# Nanobody mutations at a helical face of a DUF3572 protein

The binder covered a mostly helical surface of the DUF3572 domain-containing protein from a Rhodospirillaceae bacterium. This surface ran from a pair of glutamates, past a threonine, to a leucine-rich patch bordered by lysines. All structures and binding effects described here were computed, and none was measured.

Target sequence: MPPSTNYDIESAETLALKAINFILADENLQQGFMATSGIAPEDFKALLGSPDFLGGVLDFLLGNEEQLIKFCEEYEINPADPARARHAFPGAVLDY

Starting nanobody (VHH): EVQLVESGGGLVQAGGSLRLSCVASGINYDLFFMAWYRQPPGNERDWVATIADDVIIYADSVKGRFTVSRDNAKNTLYLQMNSLEPEDTATYYCWDKRNDIWGQGTLVTVSS

Backbone model:
């Protein structure tokens, strides 16, 4: 697998929006995201431009290996890319 | 230096269609992360859709009826609105996240 040394902000934003679509398509994921983040789906609209929110969306999937795998398979994403994309947004944990 | 100008609004009967355009002036401008918002009369501005590259998220109230597209060669973002309902009546605005700029809006009125 060719390494990606940096994941630019535009690619990270695109991946984060895919992740949001993935979560919104599944009622159980919506409930899980709300339970861990405290953010209801109706409040997403105010936050789509927020790098902190986009990072949090990726954190949710990165903390849920089974769903992360499904997300990457469904959207044909390299499994290493979500963790790399997370670093384009503030507050990233170093060992992703 | 960069401006967004919406056009295509007007009066349409319920069930009808309109296509809005958002044109960026300033030729060296890349419309990567954009959004459509609307402000119904007497109400707060409400989100309609967001696009980054080829990935789009729609508000539930417009999903299946509205389609966003972009023509980078013309620096234009489009909003195709089908099956319009009276509650779609609003001034529609486009927003560019990178430059944090808004257009002046185009009024859409949907009559019964």
């Amino acid at each position: 697998m060719p390494p990606s040394t940096n994941y630019d902000i535009e690619s990270a934003e695109t991946l984060a929006l895919k992740a949001i679509n993935f979560i919104l398509a599944d009622e159980n994921l919506q409930q899980g995201f709300m339970a861990t983040s405290g953010i209801a789906p109706e409040d997403f609209k105010a936050l789509l431009g927020s790098p902190d929110f986009l990072g949090g969306v990726l954190d949710f999937l990165l903390g849920n290996e089974e769903q992360l795998i499904k997300f990457c398979e469904e959207y044909e994403i390299n499994p290493a890319d979500p963790a790399r994309a997370r670093h384009a947004f503030p507050g990233a944990v170093l060992d992703y | 230096e960069v401006q967004l100008v919406e056009s295509g609004g007007g009066l349409v009967q319920a069930g009808g269609s309109l296509r809005l355009s958002c044109v960026a002036s300033g030729i060296n401008y890349d419309l990567f992360f954009m959004a459509w918002y609307r402000q119904p009369p007497g109400n707060e501005r409400d989100w309609v859709a967001t696009i980054a590259d080829d990935v789009i998220i729609y508000a539930d109230s417009v999903k299946g009826r509205f389609t966003v597209s972009r023509d980078n060669a013309k620096n234009t973002l489009y909003l195709q609105m089908n099956s319009l309902e009276p509650e779609d009546t609003a001034t529609y605005y486009c927003w560019d996240k990178r430059n944090d700029i808004w257009g002046q809006g185009t009024l859409v009125t949907v009559s019964s």

Residues were numbered sequentially along each chain, not by an antibody scheme, and all mutations were in the binder.

In the starting model, binder D30 and F32 lay beside target E10, and binder F33 rested on target E13 and L17. In CDR2, A52, V55 and I57 gathered around target L17. CDR3 residues K97 and R98 formed salt bridges with target E13 and E10, respectively. From the framework, D46 paired with target K45, and W47 lay against target K45 and L48.

## The loops around the target's glutamates and threonine

The first design combined F to H at position 32 with A to Y at position 52. Predicted binding was much weaker than for the starting nanobody, which remained the running best. F32 had contacted target E10, and A52 target L17, but the variant could not be placed reliably. Tyrosine may have been too large for the alanine's space, although the mutations were not separated.

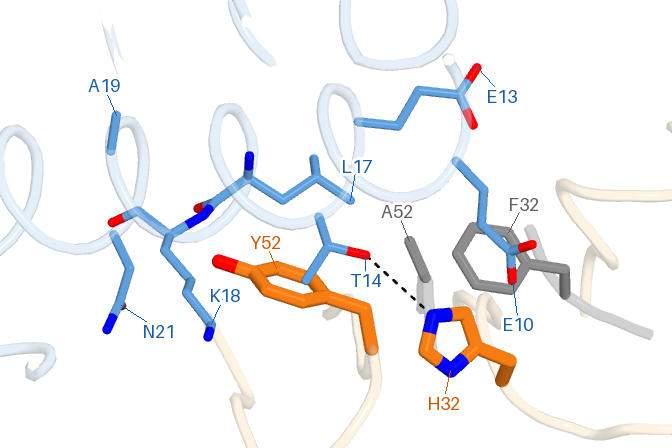
A to Y at position 52 and F to H at position 32 are shown near target E10, T14 and L17, with old side chains gray, new ones orange and target residues blue. Dashes in these pictures mark polar contacts in a single prediction; only those that persist from model to model count as bonds in the text.

F to I at position 32, together with D to W at position 53, was far inferior by the score and was dropped. Previously, F32 had lain against target E10 and D53 had grazed target T14. No dependable binding geometry emerged to show which replacement was responsible.

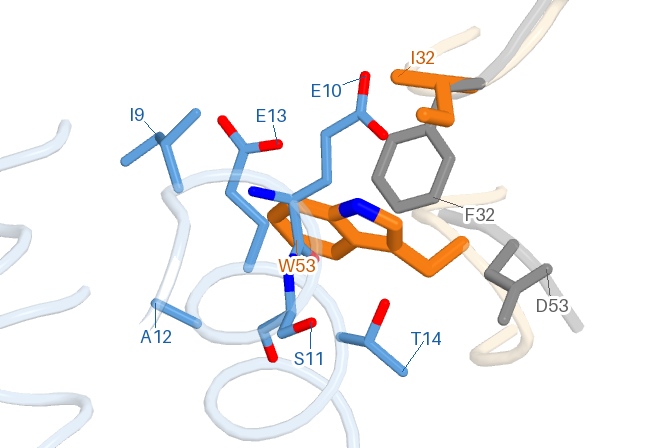
D to W at position 53 and F to I at position 32 are overlaid on the earlier pose near target E10, E13 and T14.

With F to H at position 32 and K to Q at position 97, predicted binding was stronger, and this design became the running best. Where phenylalanine had only rested on target E10, histidine contacted E10 and E13 and hydrogen-bonded to the E10 backbone and to T14. Binder Q97 gave up the salt bridge to target E13 but stayed against G49, and binder F33 gained contact with target L54. A ring able to form hydrogen bonds plausibly suited this polar patch, though either mutation could have contributed.

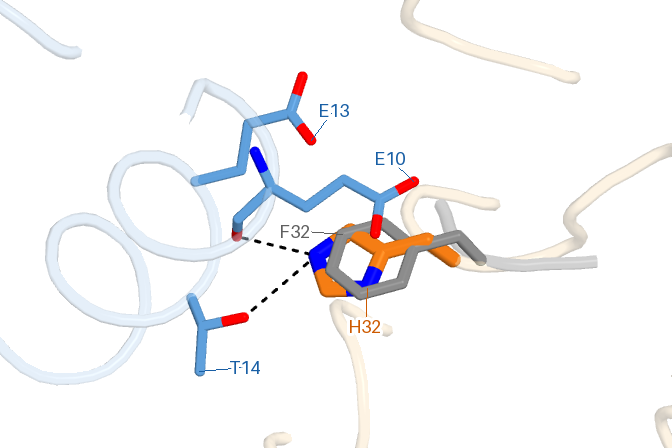
F to H at position 32 is shown with target E10, E13 and T14.

Pairing H to Y at position 32 with I to T at position 56 made predicted binding much weaker, and the pair was discarded. H32 had hydrogen-bonded to target E10 and T14, whereas I56 had only brushed target N21. Position 32 thus seemed to have more to lose, but the new complex was too uncertain to confirm this.

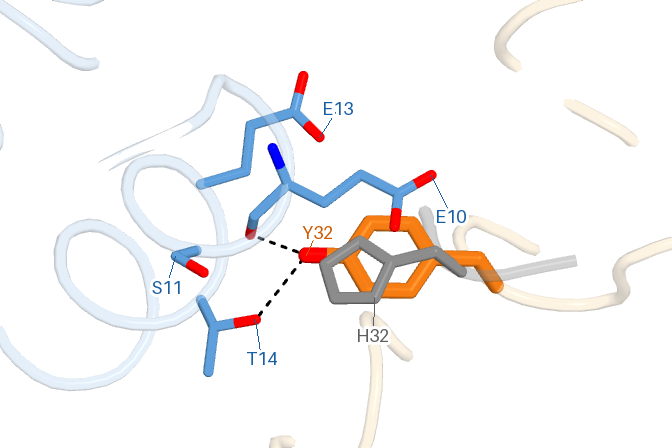
H to Y at position 32 is shown beside target E10, S11, E13 and T14.

A design carrying D to K at position 30 and F to G at position 33 was far inferior by the score, leaving the running best unchanged. It removed an acid close to target E10, but also the ring that had covered target E13 and L54. Losing that packing may have outweighed any relief of repulsion, though no reliable model showed it.

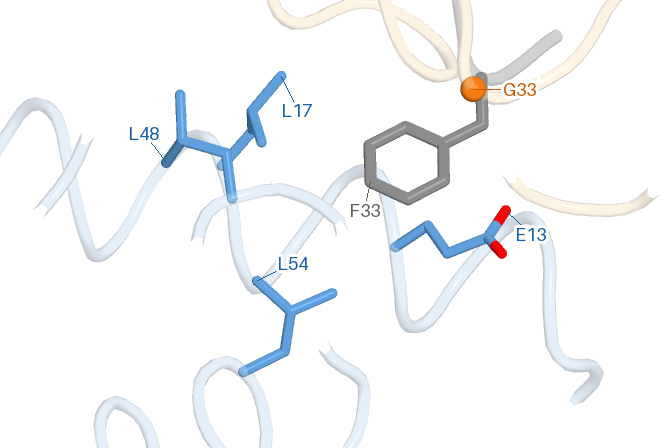
F to G at position 33 is overlaid on the earlier pose near target E13, L17, L48 and L54.

D to G at position 53 and I to T at position 56 gave stronger predicted binding, and both were carried forward. Glycine only skimmed target T14, against which aspartate had packed, while the backbone of binder A52 gained a hydrogen bond to that threonine. T56, like isoleucine, hardly reached target N21. A more flexible loop may have allowed the new bond, but neither mutation was tested alone.

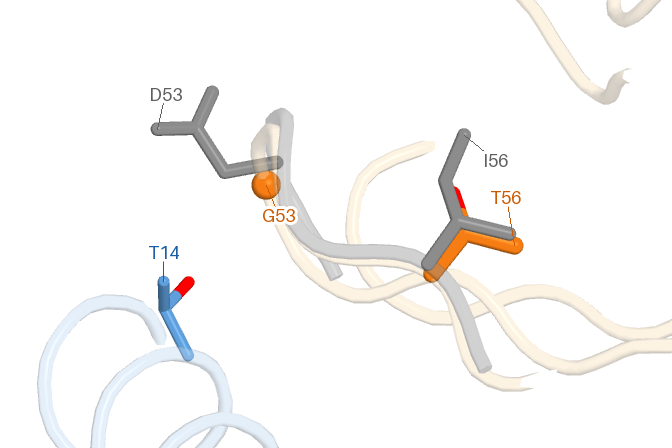
I to T at position 56 and D to G at position 53 are shown with target T14.

After H to T at position 32 and F to Y at position 33, predicted binding was much weaker, so neither was kept. In the running best, H32 had hydrogen-bonded to target E10, E13 and T14, and F33 had contacted target E13, G49 and L54. The variant had no trustworthy placement. Threonine may have been too short, or the tyrosine hydroxyl poorly accommodated.

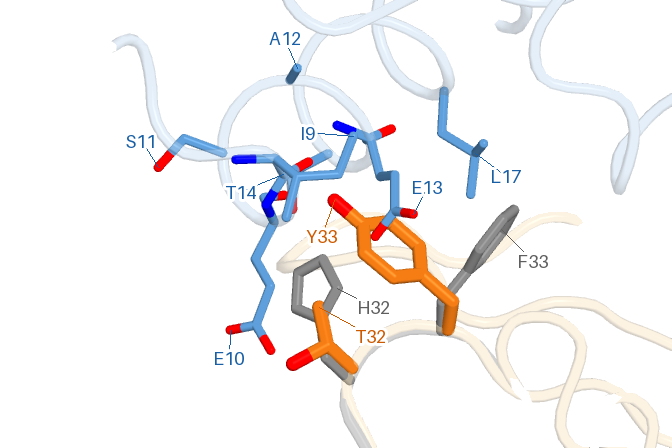
F to Y at position 33 and H to T at position 32 are overlaid on the earlier pose near target E10, E13, T14 and L17.

On its own, H to Y at position 32 was inferior by the score, and histidine stayed. Tyrosine preserved the hydrogen bonds to the target's E10 backbone and T14 but lost both packing and hydrogen bonding with E13. The smaller ring, with its two nitrogens, apparently fitted the three partners better.

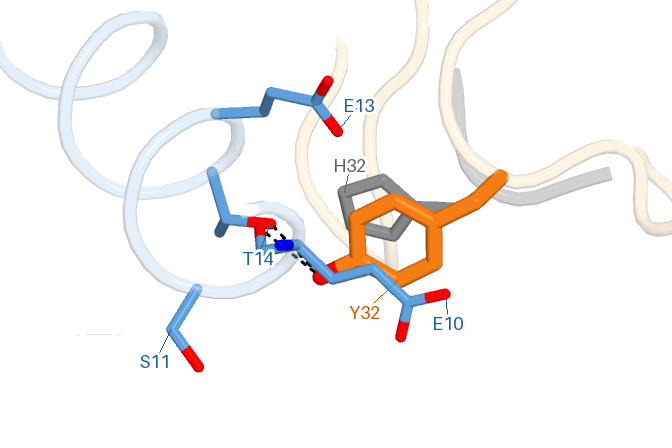
H to Y at position 32 is shown among target E10, S11, E13 and T14.

## CDR2 and the edge of CDR1

G to K at position 53 with T to S at position 56 produced much weaker predicted binding and was set aside. Lysine packed against target T14, and serine remained marginal at target N21. Binder A52 exchanged its hydrogen bond to target T14 for simple packing and lost target E13, while binder I57 lost target I20. These changes suggested that the loop had shifted unfavorably.

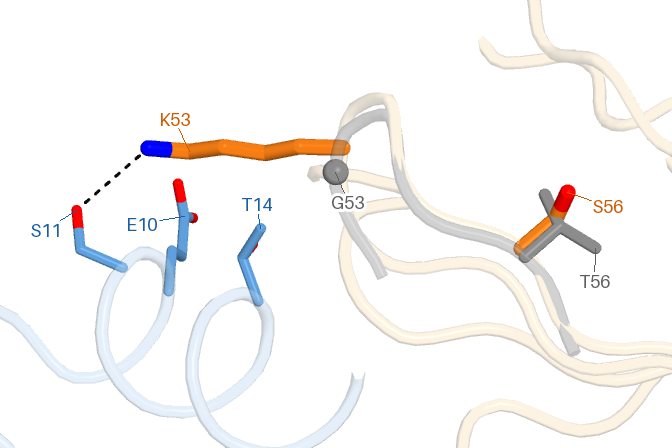
G to K at position 53 and T to S at position 56 are shown with target E10, S11 and T14.

The combination of A to I at position 52 and G to Y at position 53 was far inferior by the score and was not retained. The old residues had faced target E13, T14 and L17. The nanobody now sat differently, with I52 on target L48 and Y53 on target F44 and K45. The added bulk probably did not fit the original arrangement.

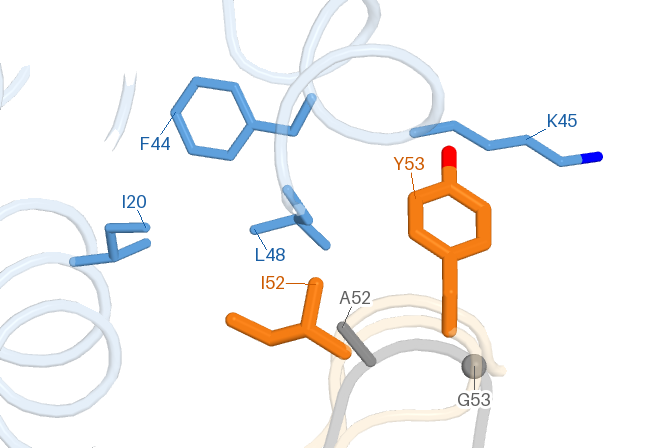
A to I at position 52 and G to Y at position 53 are shown near target F44, K45 and L48, with the old binder laid onto the new pose.

D to R at position 30, with G to D at position 53, gave stronger predicted binding and a new running best. Arginine made no persistent contact, but replacing aspartate removed a like charge near target E10, which may have helped. The restored D53 again rested on target T14. Binder T50 gained target L17 and binder R98 gained target I9, although binder A52 lost its hydrogen bond to target T14. That bond was evidently dispensable here, and each mutation's share remained unresolved.

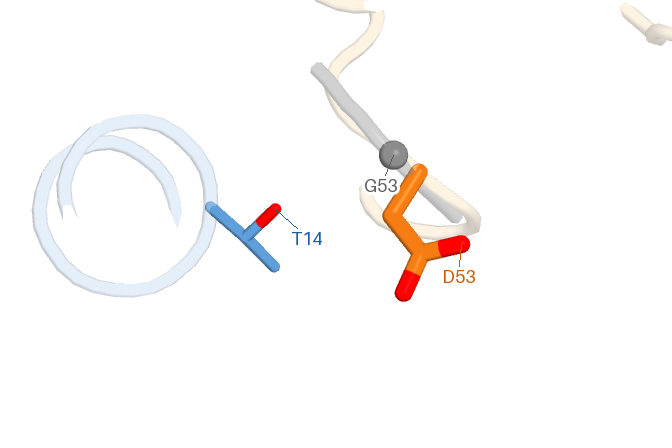
G to D at position 53 is shown beside target T14.

## The target's leucine patch

H to N at position 32 and I to L at position 57 left predicted binding about the same, and the running best stood. Asparagine reproduced histidine's hydrogen bonds to target E10, E13 and T14. Leucine kept isoleucine's contacts with target L17 and L24 and added L48. Either both mutations were nearly neutral or their effects cancelled.

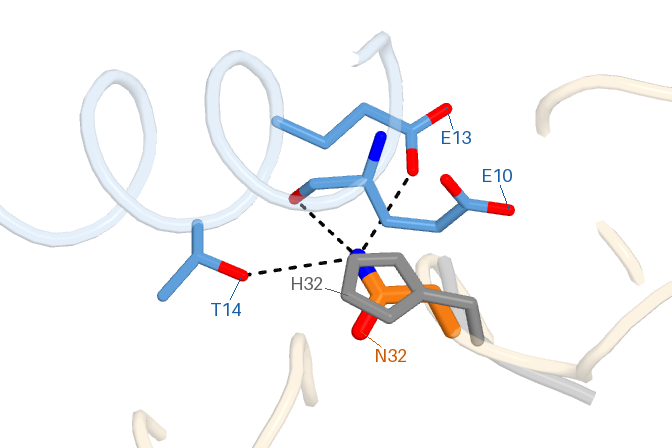
H to N at position 32 is shown with target E10, E13 and T14.

I to P at position 57 was far inferior by the score and was dropped. Isoleucine had lain against target L17 and L24, and no credible complex was obtained with proline. Its constrained ring and missing backbone NH may have distorted this segment while reducing hydrophobic contact.

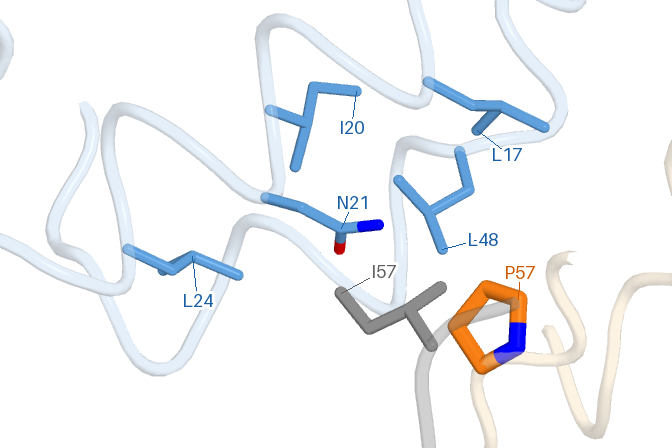
I to P at position 57 is shown near target L17, L24 and L48.

With I to L at position 57 alone, predicted binding was stronger, and leucine entered the running best. It again reached target L48 as well as L17 and L24, probably because branching farther from the backbone suited this hydrophobic patch. The result implied that asparagine at position 32 had earlier offset a gain, a cost the contacts did not explain.

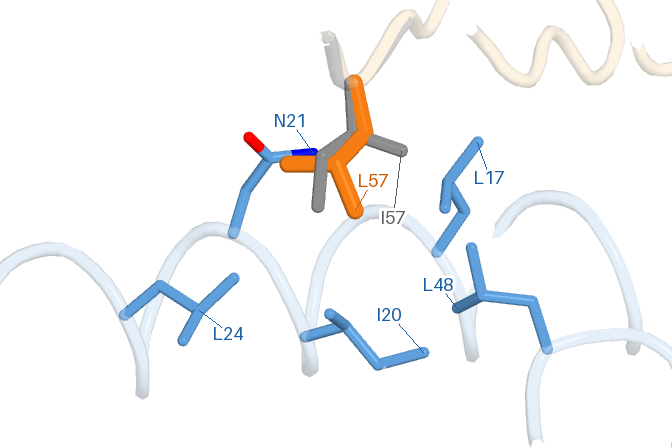
I to L at position 57 is shown near target L17, L24 and L48.

## CDR3 and the target's acidic patch

L to S at position 57 and R to K at position 98 together made predicted binding much weaker, and both were discarded. L57 had contacted the target's leucine patch, while R98 had leaned on target I9 and formed salt bridges with E10 and E13. The variant's placement was uncertain. Serine presumably sacrificed hydrophobic packing, and lysine may not have spanned both acids as arginine's broad guanidinium group had.

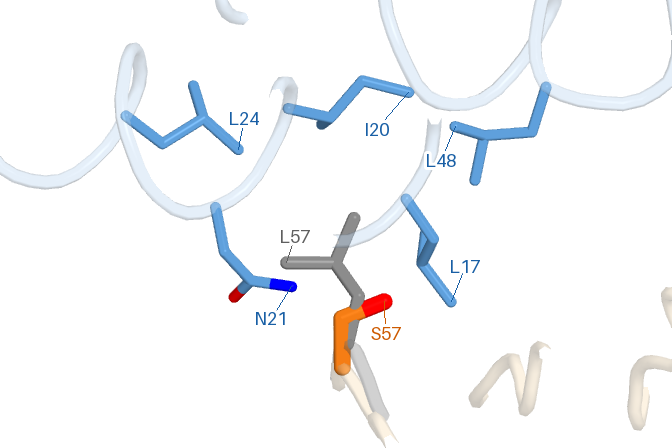
L to S at position 57 is overlaid on the earlier pose near target L17, L24 and L48.

The single mutation Q to R at position 97 was far inferior by the score, so glutamine remained. Glutamine had only grazed target L48 and G49. Arginine formed a salt bridge with target E13, hydrogen-bonded to the L48 backbone and contacted G49 and L54. Binder Y37 and W95 also gained contacts, but binder F33, A52 and L57 lost theirs with target L54, T14 and L48, respectively. The long side chain may have displaced packing worth more than it added.

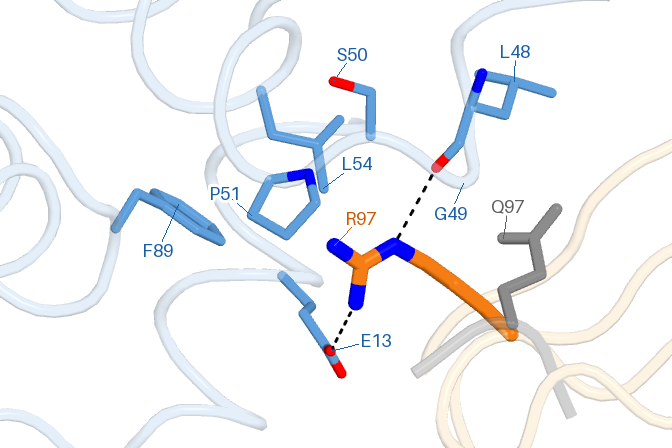
Q to R at position 97 is shown with target E13, L48, G49 and L54.

For H to T at position 32 combined with R to N at position 98, predicted binding was much weaker, and the running best was kept. Both original residues had engaged target E10 and E13. Shorter, neutral replacements probably could not maintain that network, but the model was too uncertain to assign new contacts.

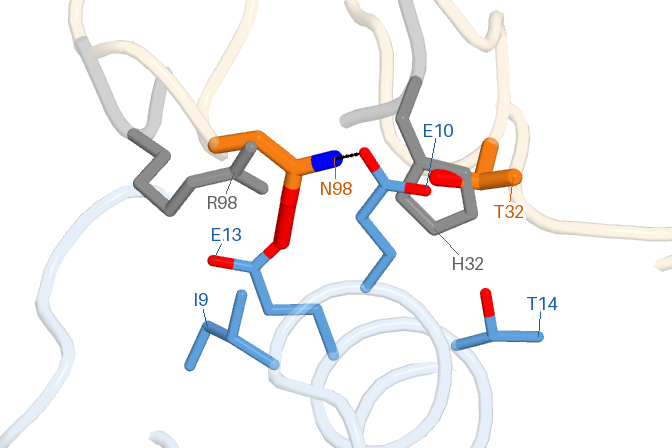
R to N at position 98 and H to T at position 32 are shown near target I9, E10, E13 and T14.

## The whole interface

The best design overall arose from the single mutation I to L at position 57, and its predicted binding was much stronger than that of the starting nanobody. It also carried D to R at position 30, F to H at position 32, I to T at position 56 and K to Q at position 97. Its interface was modelled with confidence.

Final sequence: EVQLVESGGGLVQAGGSLRLSCVASGINYRLHFMAWYRQPPGNERDWVATIADDVTLYADSVKGRFTVSRDNAKNTLYLQMNSLEPEDTATYYCWDQRNDIWGQGTLVTVSS

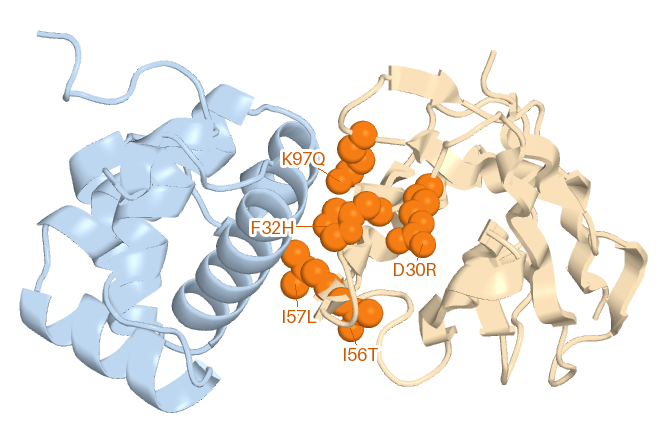
The whole final complex is shown with the target pale blue, the binder pale orange and side chains that differ from the start as orange spheres.

At the target's acidic end, the predictions favored a compact hydrogen-bonding ring, histidine, at binder position 32 and retention of R98 across target E10 and E13. Removing the nearby acid at binder position 30 may also have helped. Over the target's leucines, they favored leucine at binder position 57, supported by F33, W47, T50 and V55. Binder D46 paired with target K45, and the backbone of binder T56 hydrogen-bonded to target N21. Binder positions 46, 47, 50 and 55 were never varied.

Single mutations argued against tyrosine at binder position 32, proline at 57 and arginine at 97, where a lightly contacting glutamine was preferred. Paired mutations argued less directly against bulk at 52 and 53, serine at 57, and replacing F33 or R98. Overall, the predictions favored polar partners for the glutamates and threonine, a well-fitted hydrophobic cover for the leucines, and neighboring side chains modest enough to disturb neither.